Designing a minibinder against a nitrite reductase small subunit

The target is the small subunit of assimilatory nitrite reductase [NAD(P)H] from Planctomycetota.

Target sequence: MSEFETVGKVSDFEENVGQAHPVNGRMVAVFMRNGEFSAIDDLCPHMGASLAEGHVEEDTVTCPWHAWRFCIKDGTWEDNPRVKVDSFEVRVVGEDVQVRVND

Starting binder sequence: SLSREEMERRAERIAERARELARELGLPEDIIVFYDERLEIWFVIDANTGDVTYVVDGDEISVYVQEGGRSVLKARIPFLNQ

In silico complex, binder last:
């Protein structure tokens, strides 16, 4: 089981603004909404756009290239839930936002 | 897991089927085919804009078109492996 890695401080994150961070060999999109942090694979399965750069609304992020919409909490594509990106554990310890990406 | 040769053969059949659907639906025929190993799903996308996506999961092919900032399902039909 892999360790949690710090990706930033709570204060580094803005409501509905994603950030991409490398964690354990994968790019992870981290979002904060209503004080709650979520983490999903940053790589849109469509054409590889960064989901962290997408527009966030109502717990969904819209891929910037072709407007696929993914749930930021579980990574599922809005139009077909069999299509999803991985979601990851995220926690706050003190002021640190931490993500765990298991192999 | 499939051999490289079998994967290439499936990609060619999927491309052929996607182009048939594109012709029937009046959609662009210039496409890219790829496989997501984690999901075990084949994707086909319109090579020019990416606004048309085909999803092959098991024995179905589904076609989604971007309309007004959302993907709209246009067809879901059987996919024949042979």
């Amino acid at each position: 089981m892999s360790e949690f890695e710090t990706v930033g401080k709570v204060s580094d994150f803005e409501e509905n603004v994603g950030q991409a961070h490398p964690v354990n060999g994968r790019m992870v999109a981290v979002f904060m909404r209503n004080g709650e942090f979520s983490a999903i694979d940053d790589l849109c399965p469509h054409m590889g756009a960064s989901l962290a750069e997408g527009h966030v609304e109502e717990d969904t992020v819209t891929c910037p290239w072709h407007a696929w919409r993914f749930c930021i909490k579980d990574g599922t594509w809005e139009d077909n839930p069999r299509v999803k990106v991985d979601s990851f554990e995220v926690r706050v310890v003190g002021e640190d936002v931490q993500v765990r990406v298991n192999d | 897991s499939l051999s490289r040769e079998e994967m290439e053969r499936r990609a060619e059949r999927i491309a052929e089927r996607a182009r048939e659907l594109a012709r029937e639906l009046g959609l662009p025929e210039d496409i890219i085919v790829f496989y997501d190993e984690r999901l075990e799903i084949w994707f086909v996308i319109d090579a020019n804009t990416g606004d048309v996506t085909y999803v092959v999961d098991g024995d179905e092919i589904s076609v989604y078109v971007q309309e007004g900032g959302r993907s709209v399902l246009k067809a879901r039909i059987p996919f024949l492996n042979q």

Every structure and every effect on binding described here is a computational prediction, not a measurement.

1. The first candidate carries F43V, in the binder's second strand. The starting design has no reliable placement on the target, so Phe43 has no assignable contacts. The candidate is predicted to bind more weakly and is dropped. It too lacks a reliable placement, leaving no contacts to explain the difference.

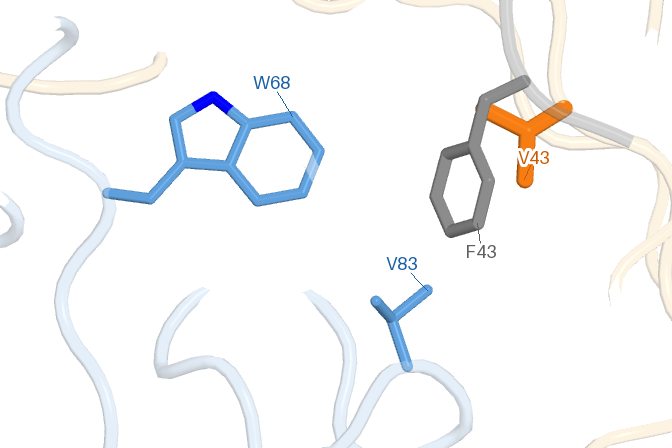
F43V near target Trp68 and Val83, with the old side chain gray, the new one orange and target residues blue. Only one of the repeated predictions is pictured each time, with dashes for its possible hydrogen bonds; the text counts only contacts that most of the models share.

2. L39M changes a loop leucine of the starting design, likewise without assignable contacts. Tighter binding is predicted, making this the best design so far. The binder now has a defined position, with Met39 against target Pro45, Val83 and Lys84. Both side chains are nonpolar, but unbranched, flexible methionine may fit this surface more easily.

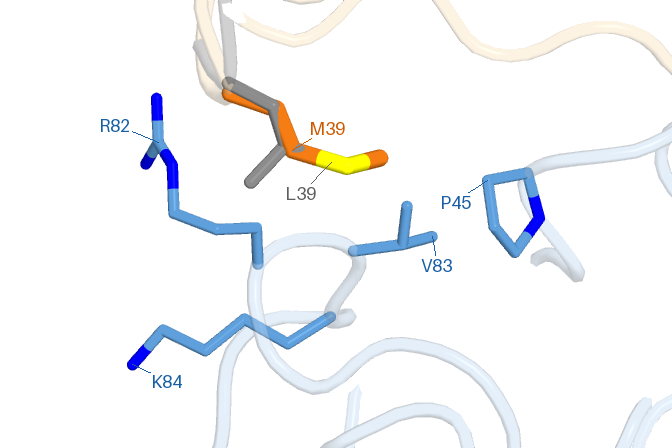
L39M with target Pro45, Arg82, Val83 and Lys84.

3. I41L alters a second-strand residue that rests against target Arg82 and Val83. Predicted binding is essentially unchanged, and Ile41 stays. Leucine, an isomer of isoleucine, reaches the same partners, although binder Phe43 loses contact with target Trp68.

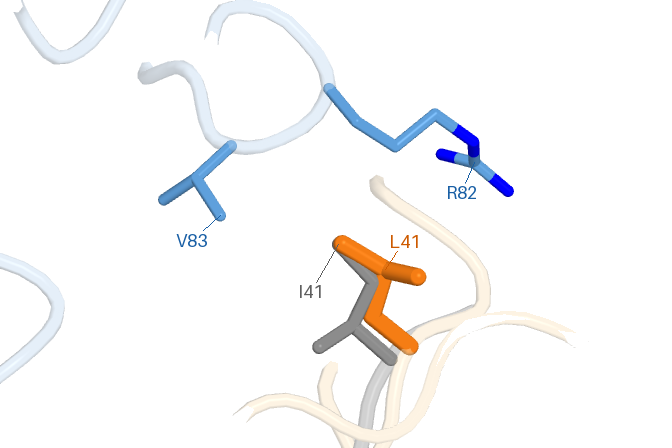
I41L with target Arg82 and Val83.

4. In the first strand, F34R replaces a ring that only grazes target Pro45 and His46. This candidate is predicted to bind more tightly and is carried forward. Arg34 hydrogen-bonds to the backbone of both residues, probably because its long side chain can bring donors to carbonyl oxygens that phenylalanine cannot satisfy.

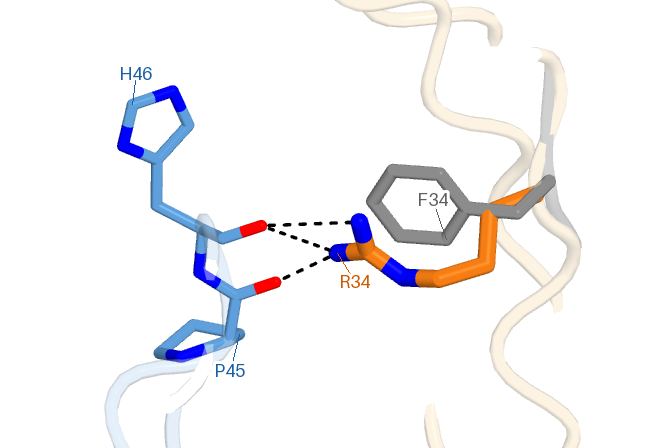
F34R with target Pro45 and His46.

5. The next candidate combines R34E and Y64K. Arg34 makes the backbone bonds just described, while fourth-strand Tyr64 lies against target Trp77 and Asp79 and hydrogen-bonds to Asn80. The pair is predicted to bind much more weakly and is discarded. The binder can no longer be placed reliably. Glutamate lacks arginine's donors and lysine lacks tyrosine's flat ring, so either could be responsible.

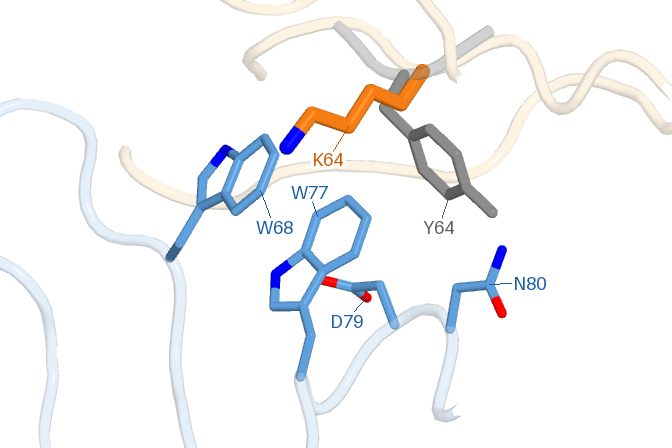
Y64K laid onto the earlier design's pose, with target Trp68, Trp77, Asp79 and Asn80.

6. M39K and T53A are made together. Met39 covers target Pro45, Val83 and Lys84, and third-strand Thr53 hydrogen-bonds to target His46 and touches Trp68. Much weaker binding is predicted, and neither mutation is kept. The binding position becomes uncertain. A positive charge beside target Lys84 and the loss of threonine's hydroxyl are both plausible causes.

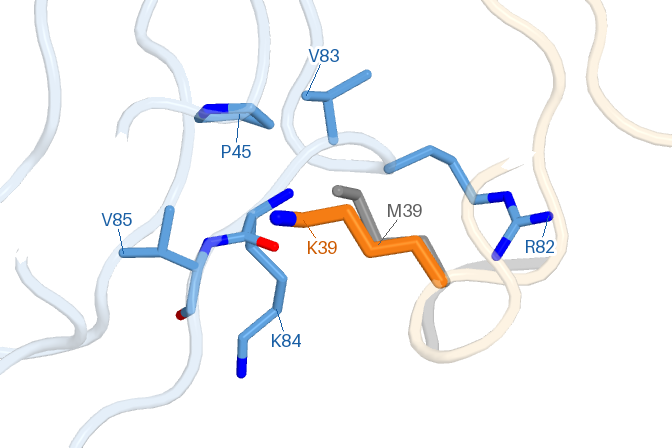
M39K laid onto the earlier design's pose, with target Pro45, Arg82, Val83, Lys84 and Val85.

7. Loop residue Arg38 forms a salt bridge with target Asp86 but also lies near the like charge of target Arg26. With R38M, the binder is predicted to bind more weakly, so arginine remains. Met38 only brushes Asp86, and binder Met39 loses touch with target Pro45. The salt bridge seems to be worth more than the repulsion costs.

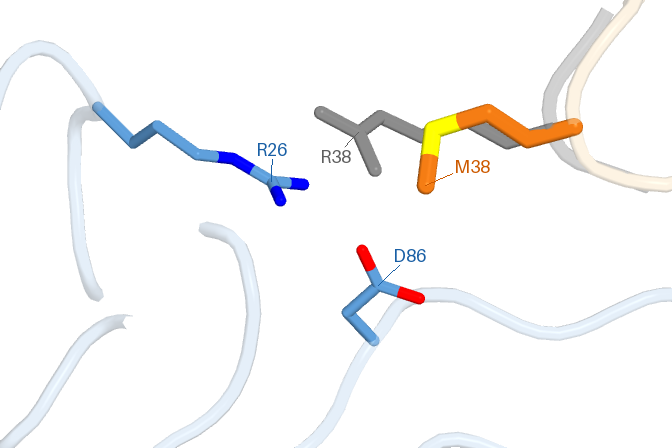
R38M with target Arg26 and Asp86.

8. S71H enlarges a fifth-strand residue in faint contact with target Trp68, Trp77 and Asp79. The candidate is predicted to bind more weakly than the best design so far and is set aside. Yet His71 lies against target Ala67, Trp68 and Trp77 and hydrogen-bonds to Trp68 and the His66 backbone. These added contacts do not explain the result, though fitting a ring here may carry a cost.

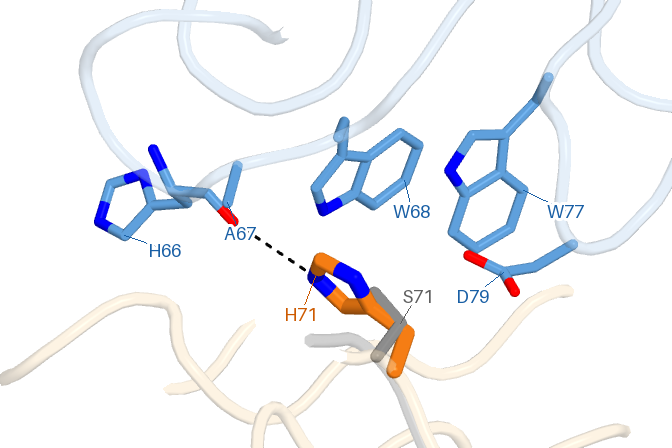
S71H with target His66, Ala67, Trp68, Trp77 and Asp79.

9. V55I lengthens a third-strand side chain that just reaches target Trp77, Asn80 and Val83. The prediction is tighter binding, and this becomes the best design so far. Ile55 sits firmly against Trp77 and Val83, and binder Ser71 gains a hydrogen bond to target Asp79. The extra carbon probably fills a nonpolar gap while preserving the β-branching that suits a strand.

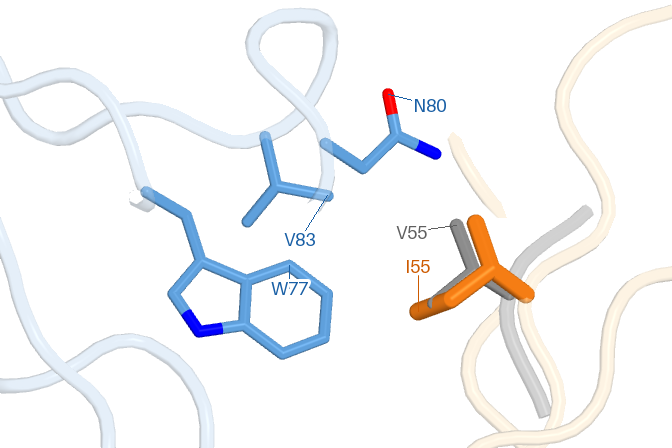
V55I with target Trp77, Asn80 and Val83.

10. I41L is tried again, now alongside Ile55, with Ile41 still against target Arg82 and Val83. Once more predicted binding holds steady, and isoleucine is retained. Leucine keeps both contacts, suggesting that the site tolerates either branching pattern.

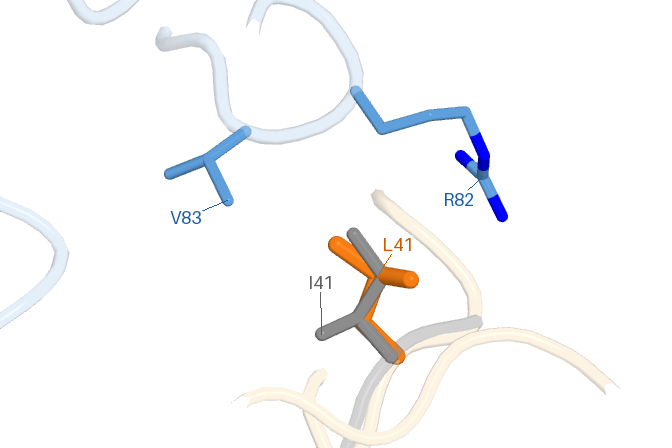
I41L beside target Arg82 and Val83.

11. S71Y replaces the serine that now touches and hydrogen-bonds to target Asp79. This candidate is predicted to bind far more weakly and is abandoned. No dependable binding position remains. Together with the histidine result, this suggests that position 71 has little room for a ring.

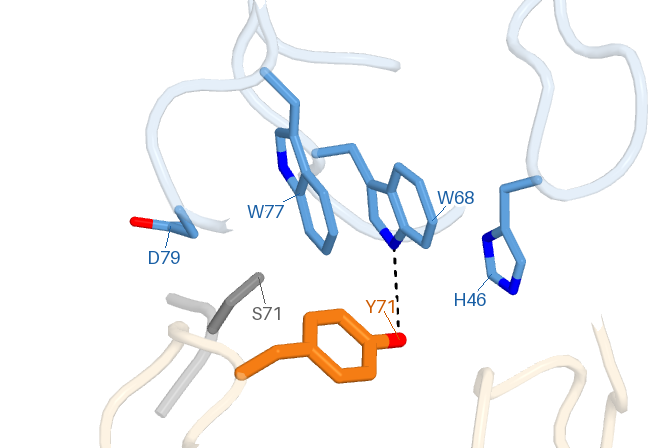
S71Y with target His46, Trp68, Trp77 and Asp79.

12. M39Y is paired with D51Q. Met39 rests on target Pro45, Val83 and Lys84, whereas loop residue Asp51 only skims target His66. Predicted binding is much weaker, and both mutations are dropped. The binder again lacks a reliable placement. A rigid tyrosine may fit poorly where methionine can bend, but the two effects cannot be separated.

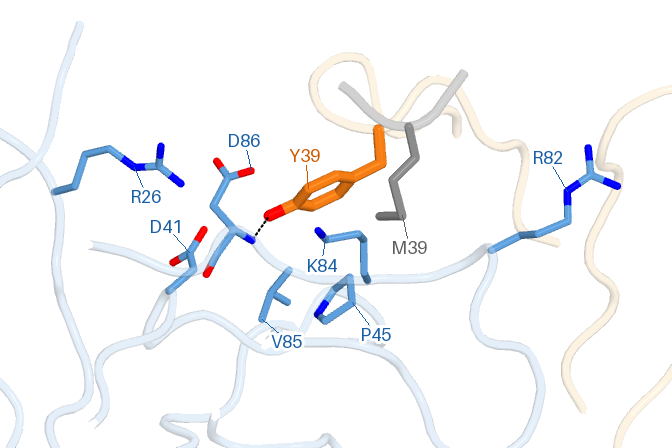
M39Y with target Arg26, Asp41, Pro45, Arg82, Lys84, Val85 and Asp86.

13. D51N removes the charge from that same marginal contact with target His66. The candidate is predicted to bind about as tightly as before, and Asp51 stays. Asn51 makes similarly faint contact, so the charge appears unimportant. This casts suspicion on M39Y in the previous candidate, although glutamine is longer than asparagine and could behave differently.

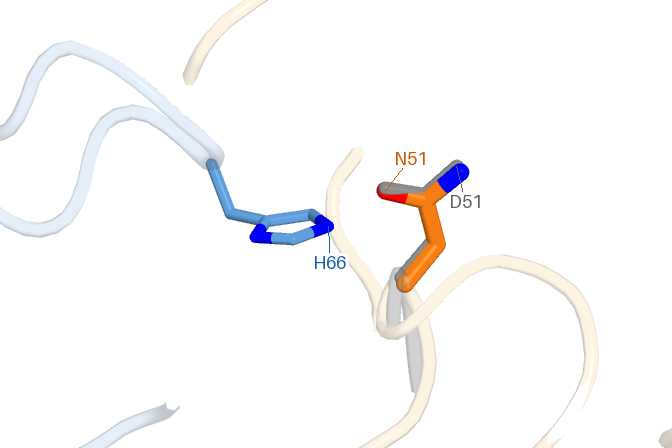
D51N with target His66.

14. Y54F and Q66E come next. Third-strand Tyr54 has no persistent target contact, while fourth-strand Gln66 hydrogen-bonds to the backbone of target His66. Together they are predicted to bind much more weakly, and neither is adopted. Phe54 also lacks steady contact, and Glu66 only grazes target Trp68. Binder Tyr64 loses its contact with target Asp79, and Ser71 loses its hydrogen bond there. Removing glutamine's amide donor is a likely cause, though Y54F could affect the binder's fold.

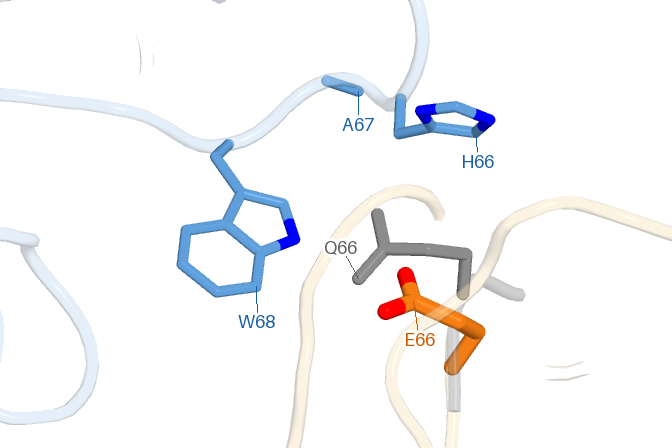
Q66E with target His66, Ala67 and Trp68.

15. M39Q alone changes the methionine lying on target Pro45, Val83 and Lys84. The model predicts far weaker binding, so Met39 is kept. Gln39 still meets Val83 and Lys84 and adds a hydrogen bond to the Lys84 backbone, but loses Pro45. Since glutamine is similar in length and also unbranched, methionine's nonpolar character probably matters as well as its shape.

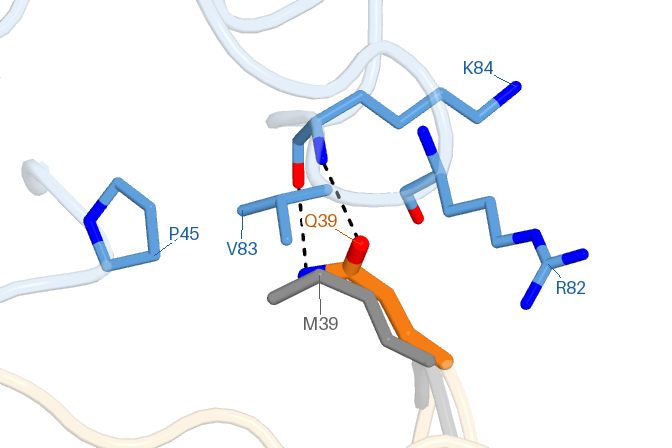
M39Q with target Pro45, Arg82, Val83 and Lys84.

16. S71T and P78R both fall in the fifth strand. Ser71 touches and hydrogen-bonds to target Asp79, while Pro78 has no lasting target contact. This candidate is predicted to bind more tightly, and both mutations are kept. Thr71 gives up the hydrogen bond but rests against target Trp77 and Asp79. Arg78 makes no steady contact, and binder Met39 loses target Pro45. Threonine's methyl group may improve the fit, or replacing proline may steady the strand; neither mutation is tested alone.

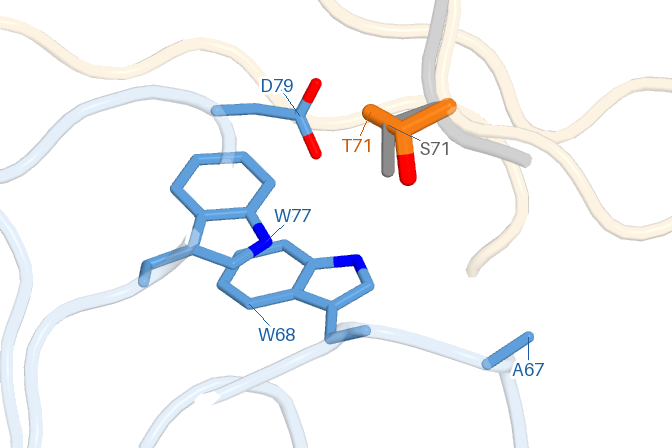
S71T with target Ala67, Trp68, Trp77 and Asp79.

The best design overall carries F34R, L39M, V55I, S71T and P78R. It has a confidently modelled interface and is predicted to bind far more tightly than the starting design.

Final binder sequence: SLSREEMERRAERIAERARELARELGLPEDIIVRYDERMEIWFVIDANTGDVTYIVDGDEISVYVQEGGRTVLKARIRFLNQ

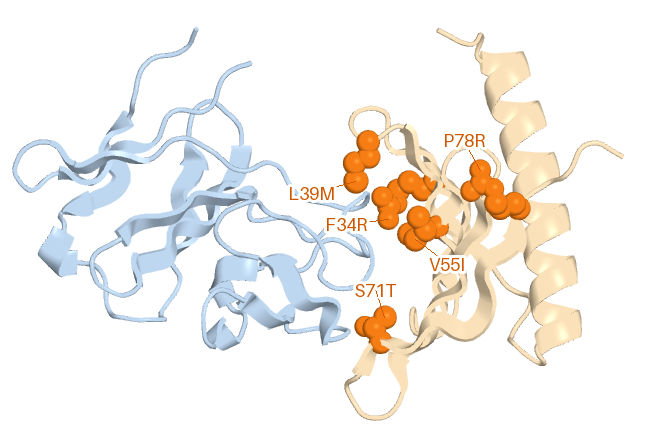
The final complex, with the target pale blue, the binder pale orange and side chains that differ from the start as orange spheres.

Against this target, the predictions favor nonpolar side chains around its Pro45, Trp68, Trp77 and Val83. The binder supplies these with a flexible methionine at 39, isoleucine or leucine at 41, phenylalanine at 43 and isoleucine at 55. Binder Ile45 also covers target His46 and Met47, though it is never varied.

Among polar contacts, the predictions favor arginine at binder position 34 for the target's Pro45 and His46 backbone, and arginine at 38 for target Asp86. Binder Thr53, Tyr64 and Gln66 hydrogen-bond to target His46, Asn80 and His66, respectively, and seem worth preserving, although each is changed only as part of a pair. Binder Asp57 adds an untested salt bridge to target Arg82. Position 71 appears to suit a small residue, with threonine favored in combination with Arg78, while position 51 accepts aspartate or asparagine.

The predictions disfavor rings at binder position 71, valine at 43, methionine at 38 and glutamine at 39. Less certainly, they also argue against lysine or tyrosine at 39 and against glutamate in place of the donors at 34 and 66.